The target is a copper-binding protein from Burkholderiaceae, and the sequence used here may be just one domain of it.

Target sequence: MKQIIIALVCLLSSYAIANPEWVNGEIVRIDPSRDRIVLKHEYIASIRMHAMTMPFGTSKDLNLDAYRPGDKVRFQIKVVDGTLDIAAIEKLK

The binder is a nanobody (VHH), which starts as: QLQLVESGGGLVQAGGSMRLSCAASRNVYPYLVGWHRQAPGKQRELVAKILAGLIEYADSVKGRFTISRDNTKNTVYLQMNSLKVEDTAVYYCAATSTSDNTKYWGQGTQVTVSS

Backbone model:
């Protein structure tokens, strides 16, 4: 009886874990001197942002040397102090 | 460079309504745009902000104030209802550019709520 209740609570906790949002896009420009990347991106559901081309903030932790304008990518965003930063980025095949 | 011009302030009786406008010199859809206010002798405080489809309010104005954006006019609005004397302040529009994190401020518009 108690172990069944505990297992149900653990399952509910697992369902409460949000899946991270990945957004598809294409690199338009990489601007390392301004710590920015310009992406043509698809709809971003987490902030209800329409598809558009805009800059995103980058950090030194991203290995952007592996990327080139024209690369098809998927990425995650983070909102930091009123800016949109890249939290993660990967090439698409 | 982004220019912001506030308008719509003035004198209003408590319980009344007023709409502020923040006209921008270019499209501000991807910018974080906020309304701030500063009462005499107090620090400037955030009142409301909008980023794309996300909107947030200060607790003191929730349910009374509404921020909105008209992208065809490059304008952000603050609709203020059920105004209280404590809402008396200079209201400032601010926008943070995603291109370089530069924050732009308007000149402010005075709102005075009389009892």
């Amino acid at each position: 009886m108690k172990q069944i209740i505990i297992a149900l609570v653990c399952l509910l906790s697992s369902y409460a874990i949000a899946n991270p949002e990945w957004v598809n896009g294409e690199i338009v420009r990489i601007d390392p001197s301004r710590d920015r990347i310009v992406l043509k991106h698809e709809y971003i559901a987490s902030i209800r942002m329409h598809a558009m081309t805009m800059p995103f903030g980058t950090s030194k932790d991203l290995n952007l040397d592996a990327y080139r304008p024209g690369d098809k990518v998927r990425f995650q965003i983070k909102v930091v102090d009123g800016t949109l930063d890249i939290a993660a980025i990967e090439k698409l095949k | 460079q982004l220019q912001l011009v506030e308008s719509g302030g003035g004198l209003v009786q408590a319980g009344g309504s007023m709409r502020l406008s923040c006209a921008a010199s270019r499209n501000v859809y991807p910018y974080l745009v906020g309304w701030h206010r500063q009462a005499p002798g107090k620090q400037r405080e955030l009142v409301a902000k909008i980023l794309a489809g996300l909107i947030e309010y200060a607790d003191s104005v929730k349910g009374r104030f509404t921020i909105s954006r008209d992208n065809t006019k490059n304008t952000v609005y603050l609709q203020m209802n059920s105004l209280k004397v404590e809402d008396t302040a200079v209201y400032y529009c601010a926008a943070t550019s995603t291109s370089d994190n530069t924050k732009y401020w308007g000149q402010g518009t005075q709102v005075t709520v009389s009892s």

The site combines strands, which carry target residues R36, M52, M54, P55, V79, T83 and L84, with loops at S46 to M49 and D81 to G82. All structures and binding effects described here come from computation, not from measurement. Each candidate is built on the best design so far and compared with it, and replacements always refer to the binder.

The first candidate is Y29N, in CDR1. The tyrosine lies against target M49, H50 and M52 and hydrogen-bonds to the backbone of H50. Computed binding goes down sharply. No reliable pose emerges, but the starting arrangement probably depends on the ring covering the methionines, which a short polar amide cannot do.

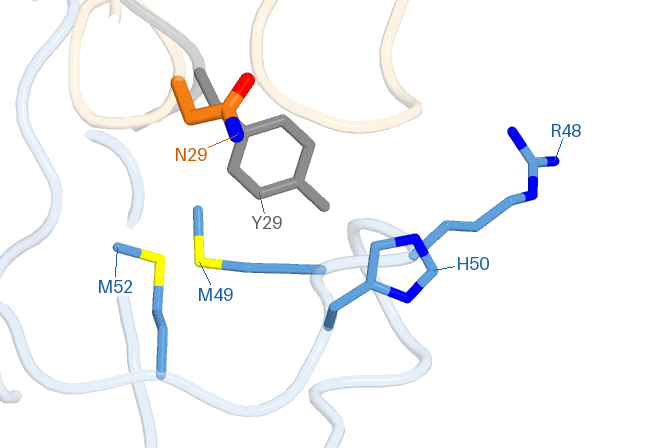
Y29N overlaid on the earlier pose, with the old side chain in gray, the new one in orange and target R48, M49, H50 and M52 in blue. Throughout, dashed lines are the polar contacts of just the one model drawn; a bond that most other predictions lack is treated as absent in the text.

P30F+L51A+L54F spans CDR1 and CDR2. Binder P30 rests on target M52 and M54, L51 on target V79 and L84, and L54 on target I47. The candidate ranks far worse and cannot be placed with confidence. Added bulk or lost hydrophobic contact could be responsible, and the three effects cannot be separated.

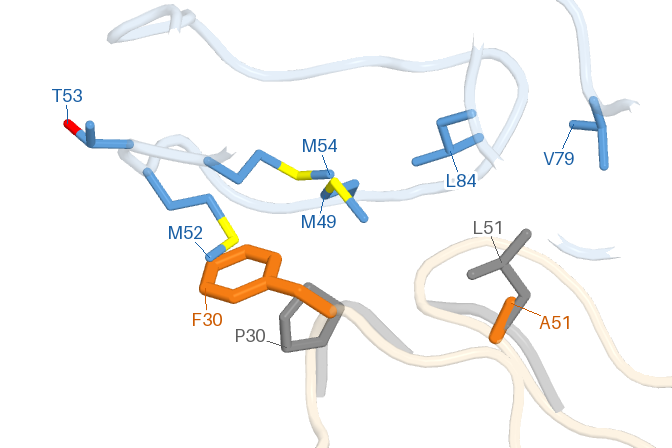
P30F and L51A laid onto the earlier pose, near target M52, M54, V79 and L84.

G53D adds an acidic side chain to CDR2, where the glycine backbone hydrogen-bonds to target R48 and to the backbone of target I47. Predicted affinity falls, and the pose becomes uncertain. Although aspartate could in principle pair with the arginine, the loop may need glycine's flexibility to line up its backbone.

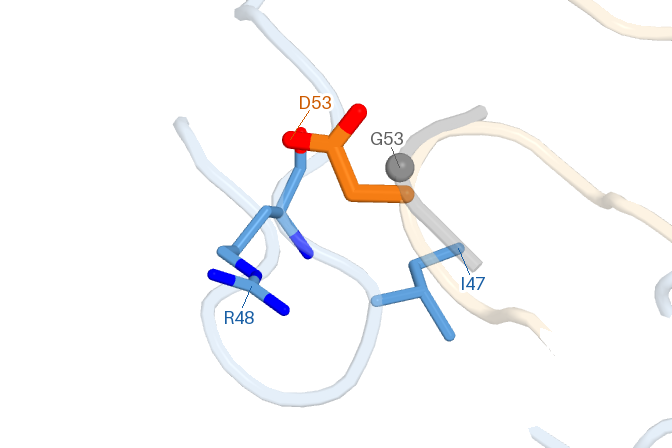
G53D beside target I47 and R48.

L54E puts a charge in place of the CDR2 leucine that leans on target I47. This is computed to be strongly unfavorable. There is no dependable structure to inspect, though a carboxylate would be expected to pay for shedding water beside an isoleucine.

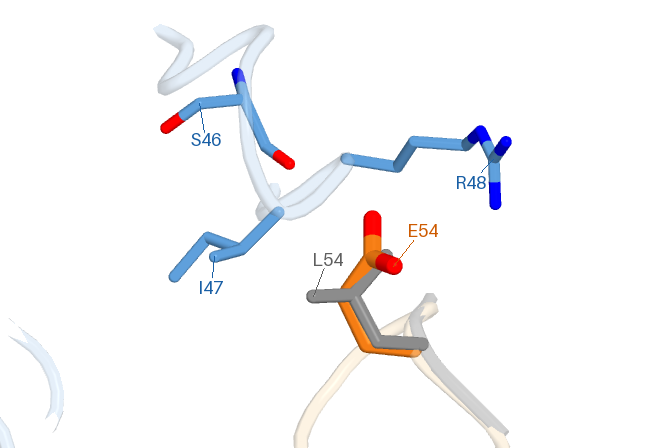
L54E superimposed on the earlier pose, with target S46, I47 and R48.

In P30F+L54E+T98M, the proline on target M52 and M54 and the leucine on target I47 change along with T98 of CDR3, which touches target M54 and hydrogen-bonds through its backbone to target R36. Computed binding goes down, with no clear pose. L54E is harmful alone and may account for the loss. The drop is smaller here, but neither companion can be singled out as the reason.

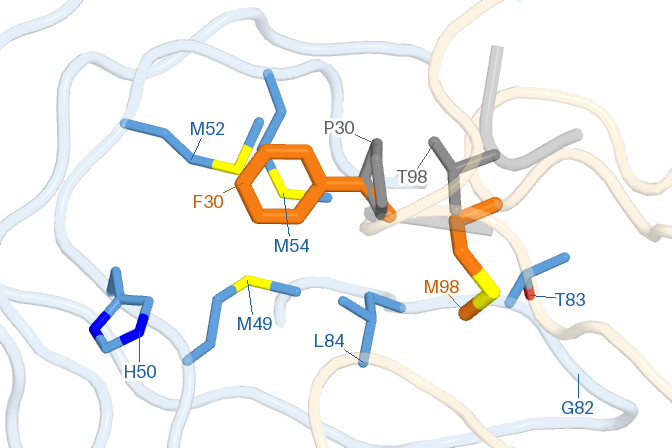
P30F and T98M set onto the earlier pose, among target M49, M52, M54 and L84.

L54W offers target I47 a large aromatic neighbor instead of leucine. The ranking is about level, so the starting design is kept. The tryptophan still lies against I47, and their backbones now share a hydrogen bond. Taken with L54E, this suggests that hydrophobic character matters more here than exact shape.

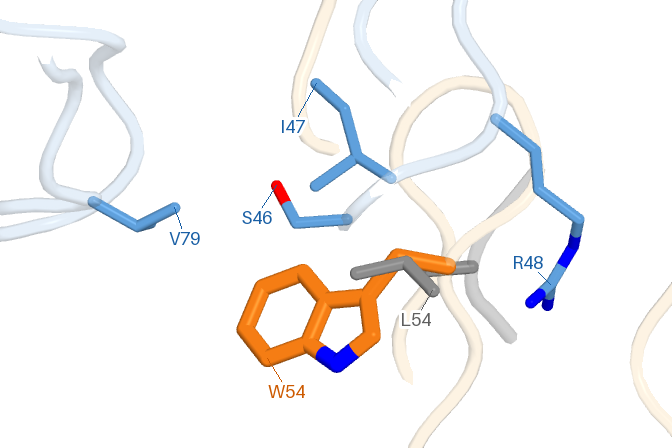
L54W with target S46, I47, R48 and V79.

Y29D exchanges the ring that covers target M49, H50 and M52 for a small acid. Predicted affinity falls steeply, and no trustworthy pose is found. As with asparagine, the likely cost is the hydrophobic surface that this arrangement of CDR1 relies on.

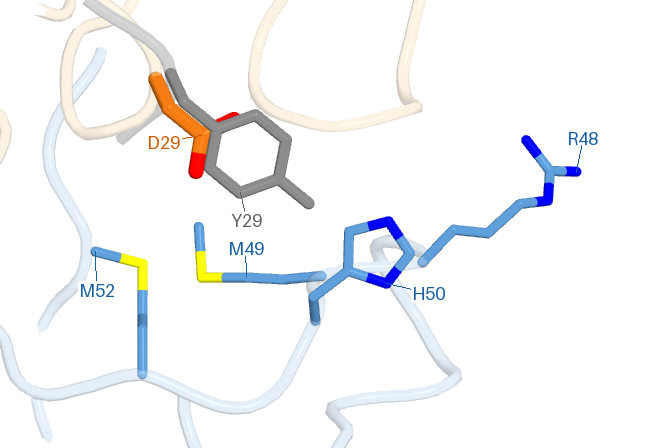
Y29D overlaid on the earlier pose, facing target R48, M49, H50 and M52.

A52S adds a hydroxyl to the CDR2 alanine nestled against target I47 and M49. It ranks worse. Its placement is unresolved, but a polar group between these nonpolar side chains would plausibly lack a hydrogen-bond partner.

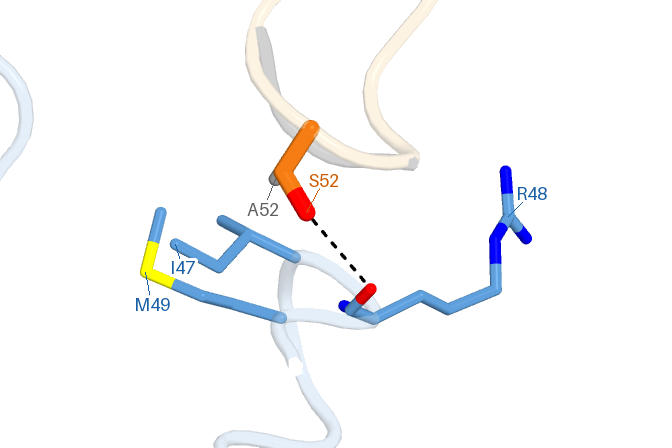
A52S next to target I47, R48 and M49.

L32K changes the CDR1 leucine that sits on target G82. The replacement is computed to be unfavorable and leaves the pose in doubt. Glycine exposes a flat stretch of backbone, which leucine may cover better than a flexible, charged lysine, even with target D81 nearby.

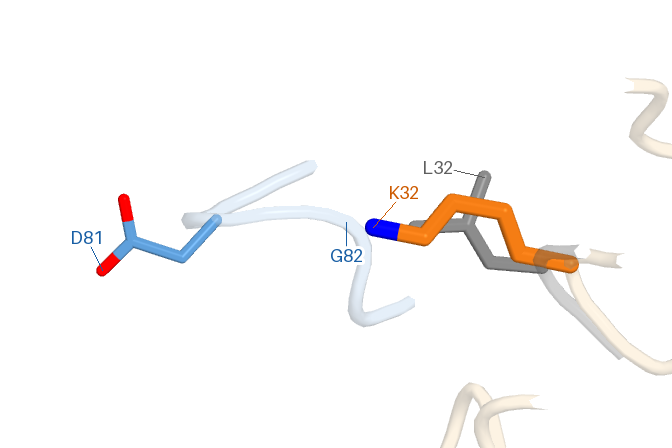
L32K beside target D81 and G82.

Y29W+L51Y+T98W enlarges a residue in each CDR. Binder Y29 meets target M49, H50 and M52, L51 meets target V79 and L84, and T98 meets target R36 and M54. Predicted affinity falls. Crowding is a reasonable guess, but without a reliable pose or separate tests, no one replacement can be blamed.

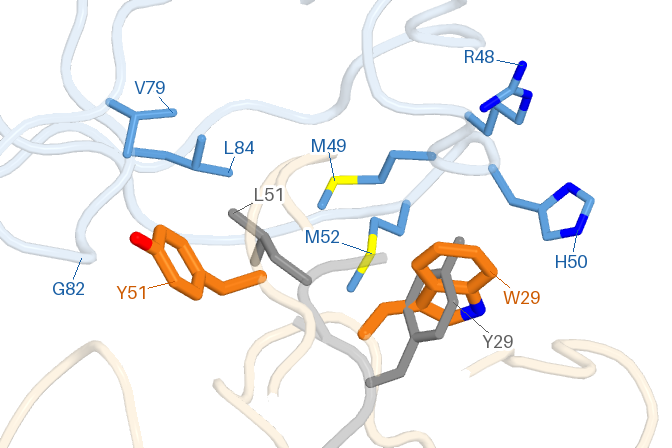
Y29W and L51Y with target M49, H50, M52, V79 and L84.

T98A trims the CDR3 threonine that contacts target M54 and bonds through its backbone to target R36. Computed binding goes up, and this becomes the best design so far. Alanine keeps the backbone hydrogen bond and gives up the M54 contact, so the contacts do not explain the gain. A small, unbranched residue may let the loop settle more easily.

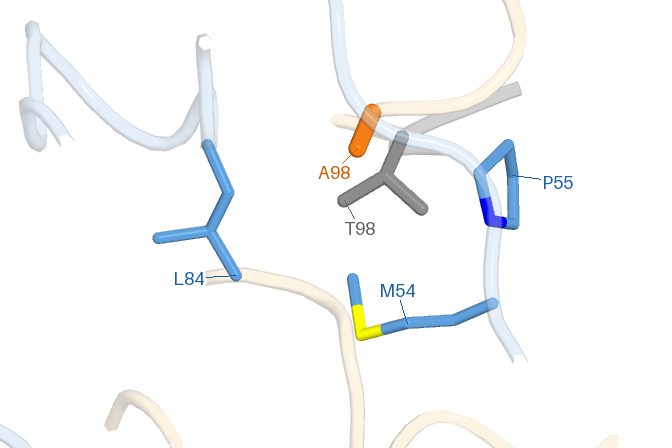
T98A near target M54, P55 and L84.

With T98A carried forward, A52G removes the methyl group that fits against target I47 and M49. The candidate ranks worse. Glycine only grazes target I47, R48 and M49. Since serine also loses ground, this position appears to suit a small nonpolar side chain.

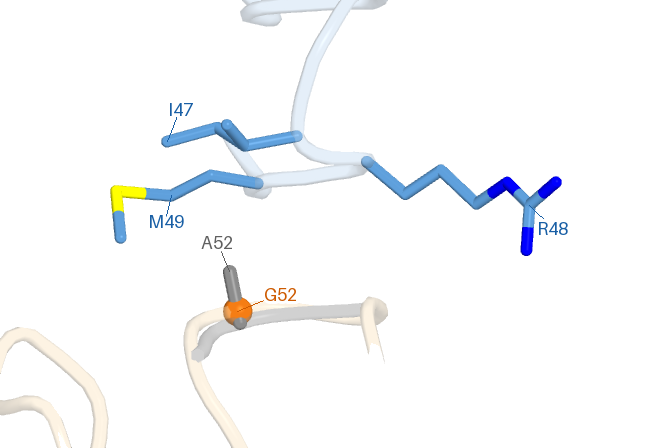
A52G alongside target I47, R48 and M49.

V28D+T96V+S97T alters CDR1 and CDR3. Binder V28 has no stable contact with the target, T96 rests on target G82, and S97 brushes target T83. Predicted affinity rises, and all three replacements join T98A in the best design so far. V96 lies against target T83, while D28 and T97 make no lasting contact.

The pose also shifts. Binder Y31 gains contact with target M49 and M54 and a hydrogen bond to the backbone of target L84. Binder Y29 loses target M49 and its bond to H50, and binder P30 leaves target M52. The gain may come from this new seating of Y31, though it cannot be assigned to any single replacement.

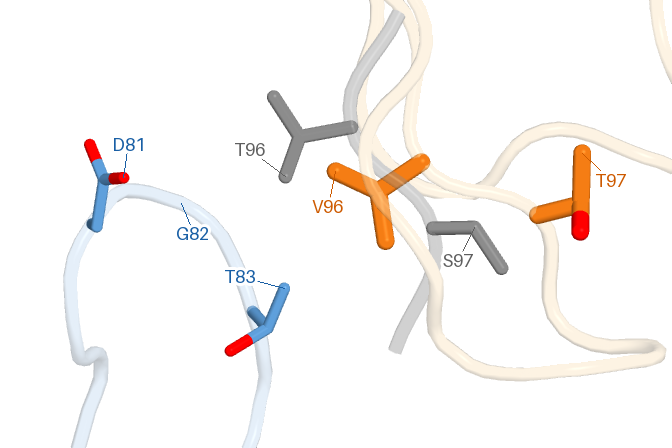
T96V and S97T with target D81, G82 and T83.

Y29N is now tried on this design, where the tyrosine touches target M52. It is computed to be favorable and is carried forward. The asparagine has no steady partner on the target, so contacts alone do not account for the improvement. The reversal from the first candidate probably reflects the shifted pose: with binder Y31 covering target M49, the ring at position 29 is no longer needed. The effect of a replacement can depend on the design that receives it.

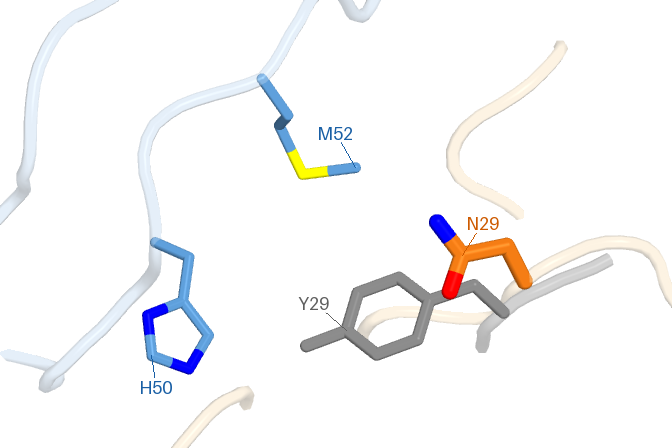
Y29N near target H50 and M52.

N29D+G53Y+L54Y changes that free asparagine, the glycine whose backbone pairs with that of target I47, and the leucine lying on target I47 and R48. Computed binding goes down by a wide margin. D29 stays out of steady contact, Y53 leans on target R48 without the backbone bond, and Y54 only skims target S46. Binder Y31 loses target M54 and binder A52 loses target M49, although binder N101 picks up target M54 and L84. Disruption of CDR2 seems the likeliest cause, in keeping with G53D, but the replacements are not isolated.

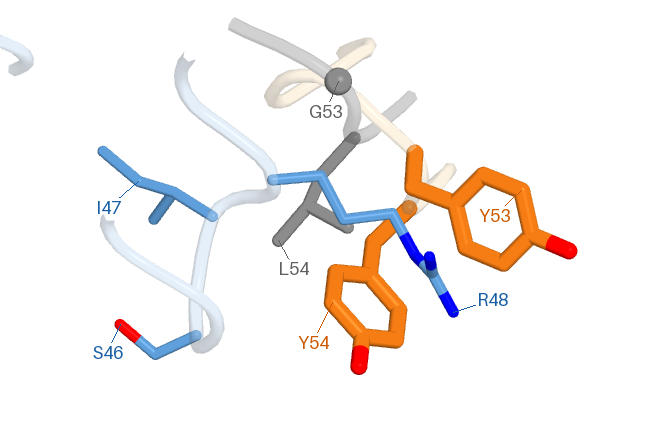
G53Y and L54Y beside target S46, I47 and R48.

T102R replaces a CDR3 threonine in glancing contact with target R36. Predicted affinity is essentially unchanged, and the replacement is not kept. The arginine sits close to the like charges of target R34 and R36. Perhaps water screens the repulsion at this edge of the interface.

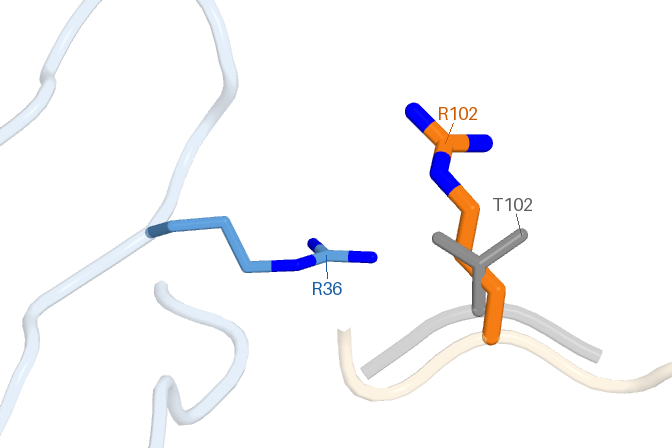
T102R with target R36.

T102S takes a methyl group from the same threonine, at the fringe of target R36. It ranks about the same, leaving the best design so far in place. Serine makes similarly faint contact, which supports the idea that this side chain contributes little.

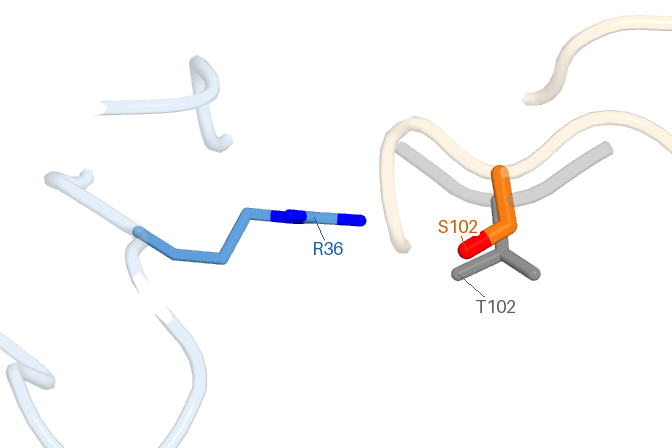
T102S with target R36.

L32E puts an acid where leucine covers target G82. Predicted affinity falls. Glutamate hardly reaches G82, and the backbone of binder D100 loses its hydrogen bond to target R36. Both charges have now fared worse at position 32, so lost nonpolar contact is a better explanation than the sign of the charge.

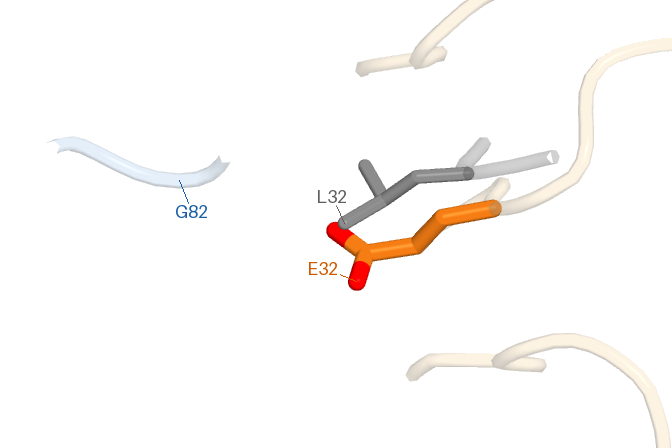
L32E next to target G82.

N101L swaps a CDR3 amide for a hydrophobic side chain of similar size. The asparagine rests on target P55 and hydrogen-bonds to the backbone of target L84, while its own backbone bonds to target R36. The change is computed to be highly unfavorable. Leucine contacts target R36, P55 and F56, but the hydrogen bonds disappear and binder V96 comes off target T83. The added nonpolar contact apparently cannot replace the directional bonds that position the loop.

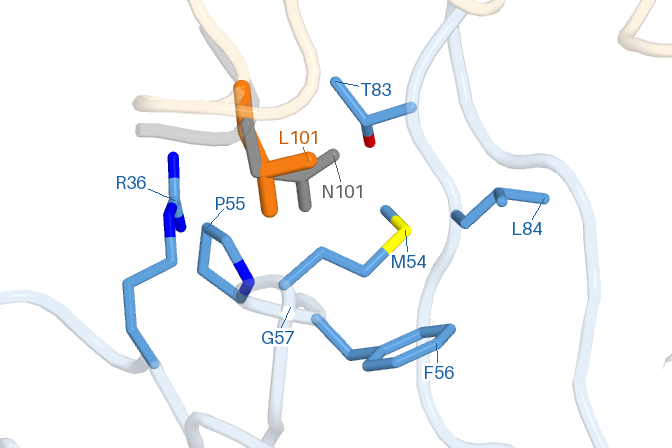
N101L among target R36, P55, F56, T83 and L84.

The best design overall is V28D+Y29N+T96V+S97T+T98A. It ranks far better than the start, and its interface is predicted with moderate confidence.

Final sequence: QLQLVESGGGLVQAGGSMRLSCAASRNDNPYLVGWHRQAPGKQRELVAKILAGLIEYADSVKGRFTISRDNTKNTVYLQMNSLKVEDTAVYYCAAVTASDNTKYWGQGTQVTVSS

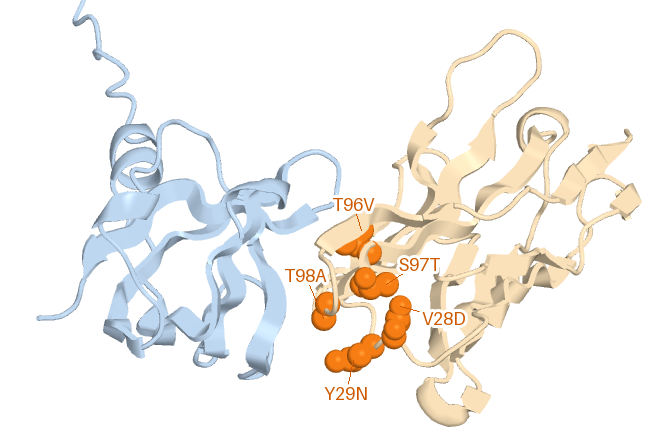
The whole final complex, with the target in pale blue, the binder in pale orange and the side chains that differ from the start as orange spheres.

Against this target, the predictions favor hydrophobic contact held in register by hydrogen bonds involving the backbone. In CDR1, that means a tyrosine at 31, covering target M49, M54 and L84 and bonding to the L84 backbone, although Y31 itself is never varied. A nonpolar residue at 32 suits target G82. An aromatic ring at 29 appears important in the starting pose and dispensable once Y31 is engaged.

In CDR2, the favored residues gather around target I47: leucine at 51, a small nonpolar alanine at 52, glycine at 53 for backbone pairing, and a hydrophobic leucine or tryptophan at 54. In CDR3, the best design has valine at 96 on target T83 and a small alanine at 98 on target M54. The backbones of binder D100 and N101 bond to target R36, and the N101 amide reaches the backbone of target L84. Position 102 tolerates both replacements tried.

The predictions argue against either charge at binder position 32, an acid at 54, adding a hydroxyl or removing the methyl at 52, replacing the glycine at 53, and trading the hydrogen bonds of N101 for hydrophobic contact.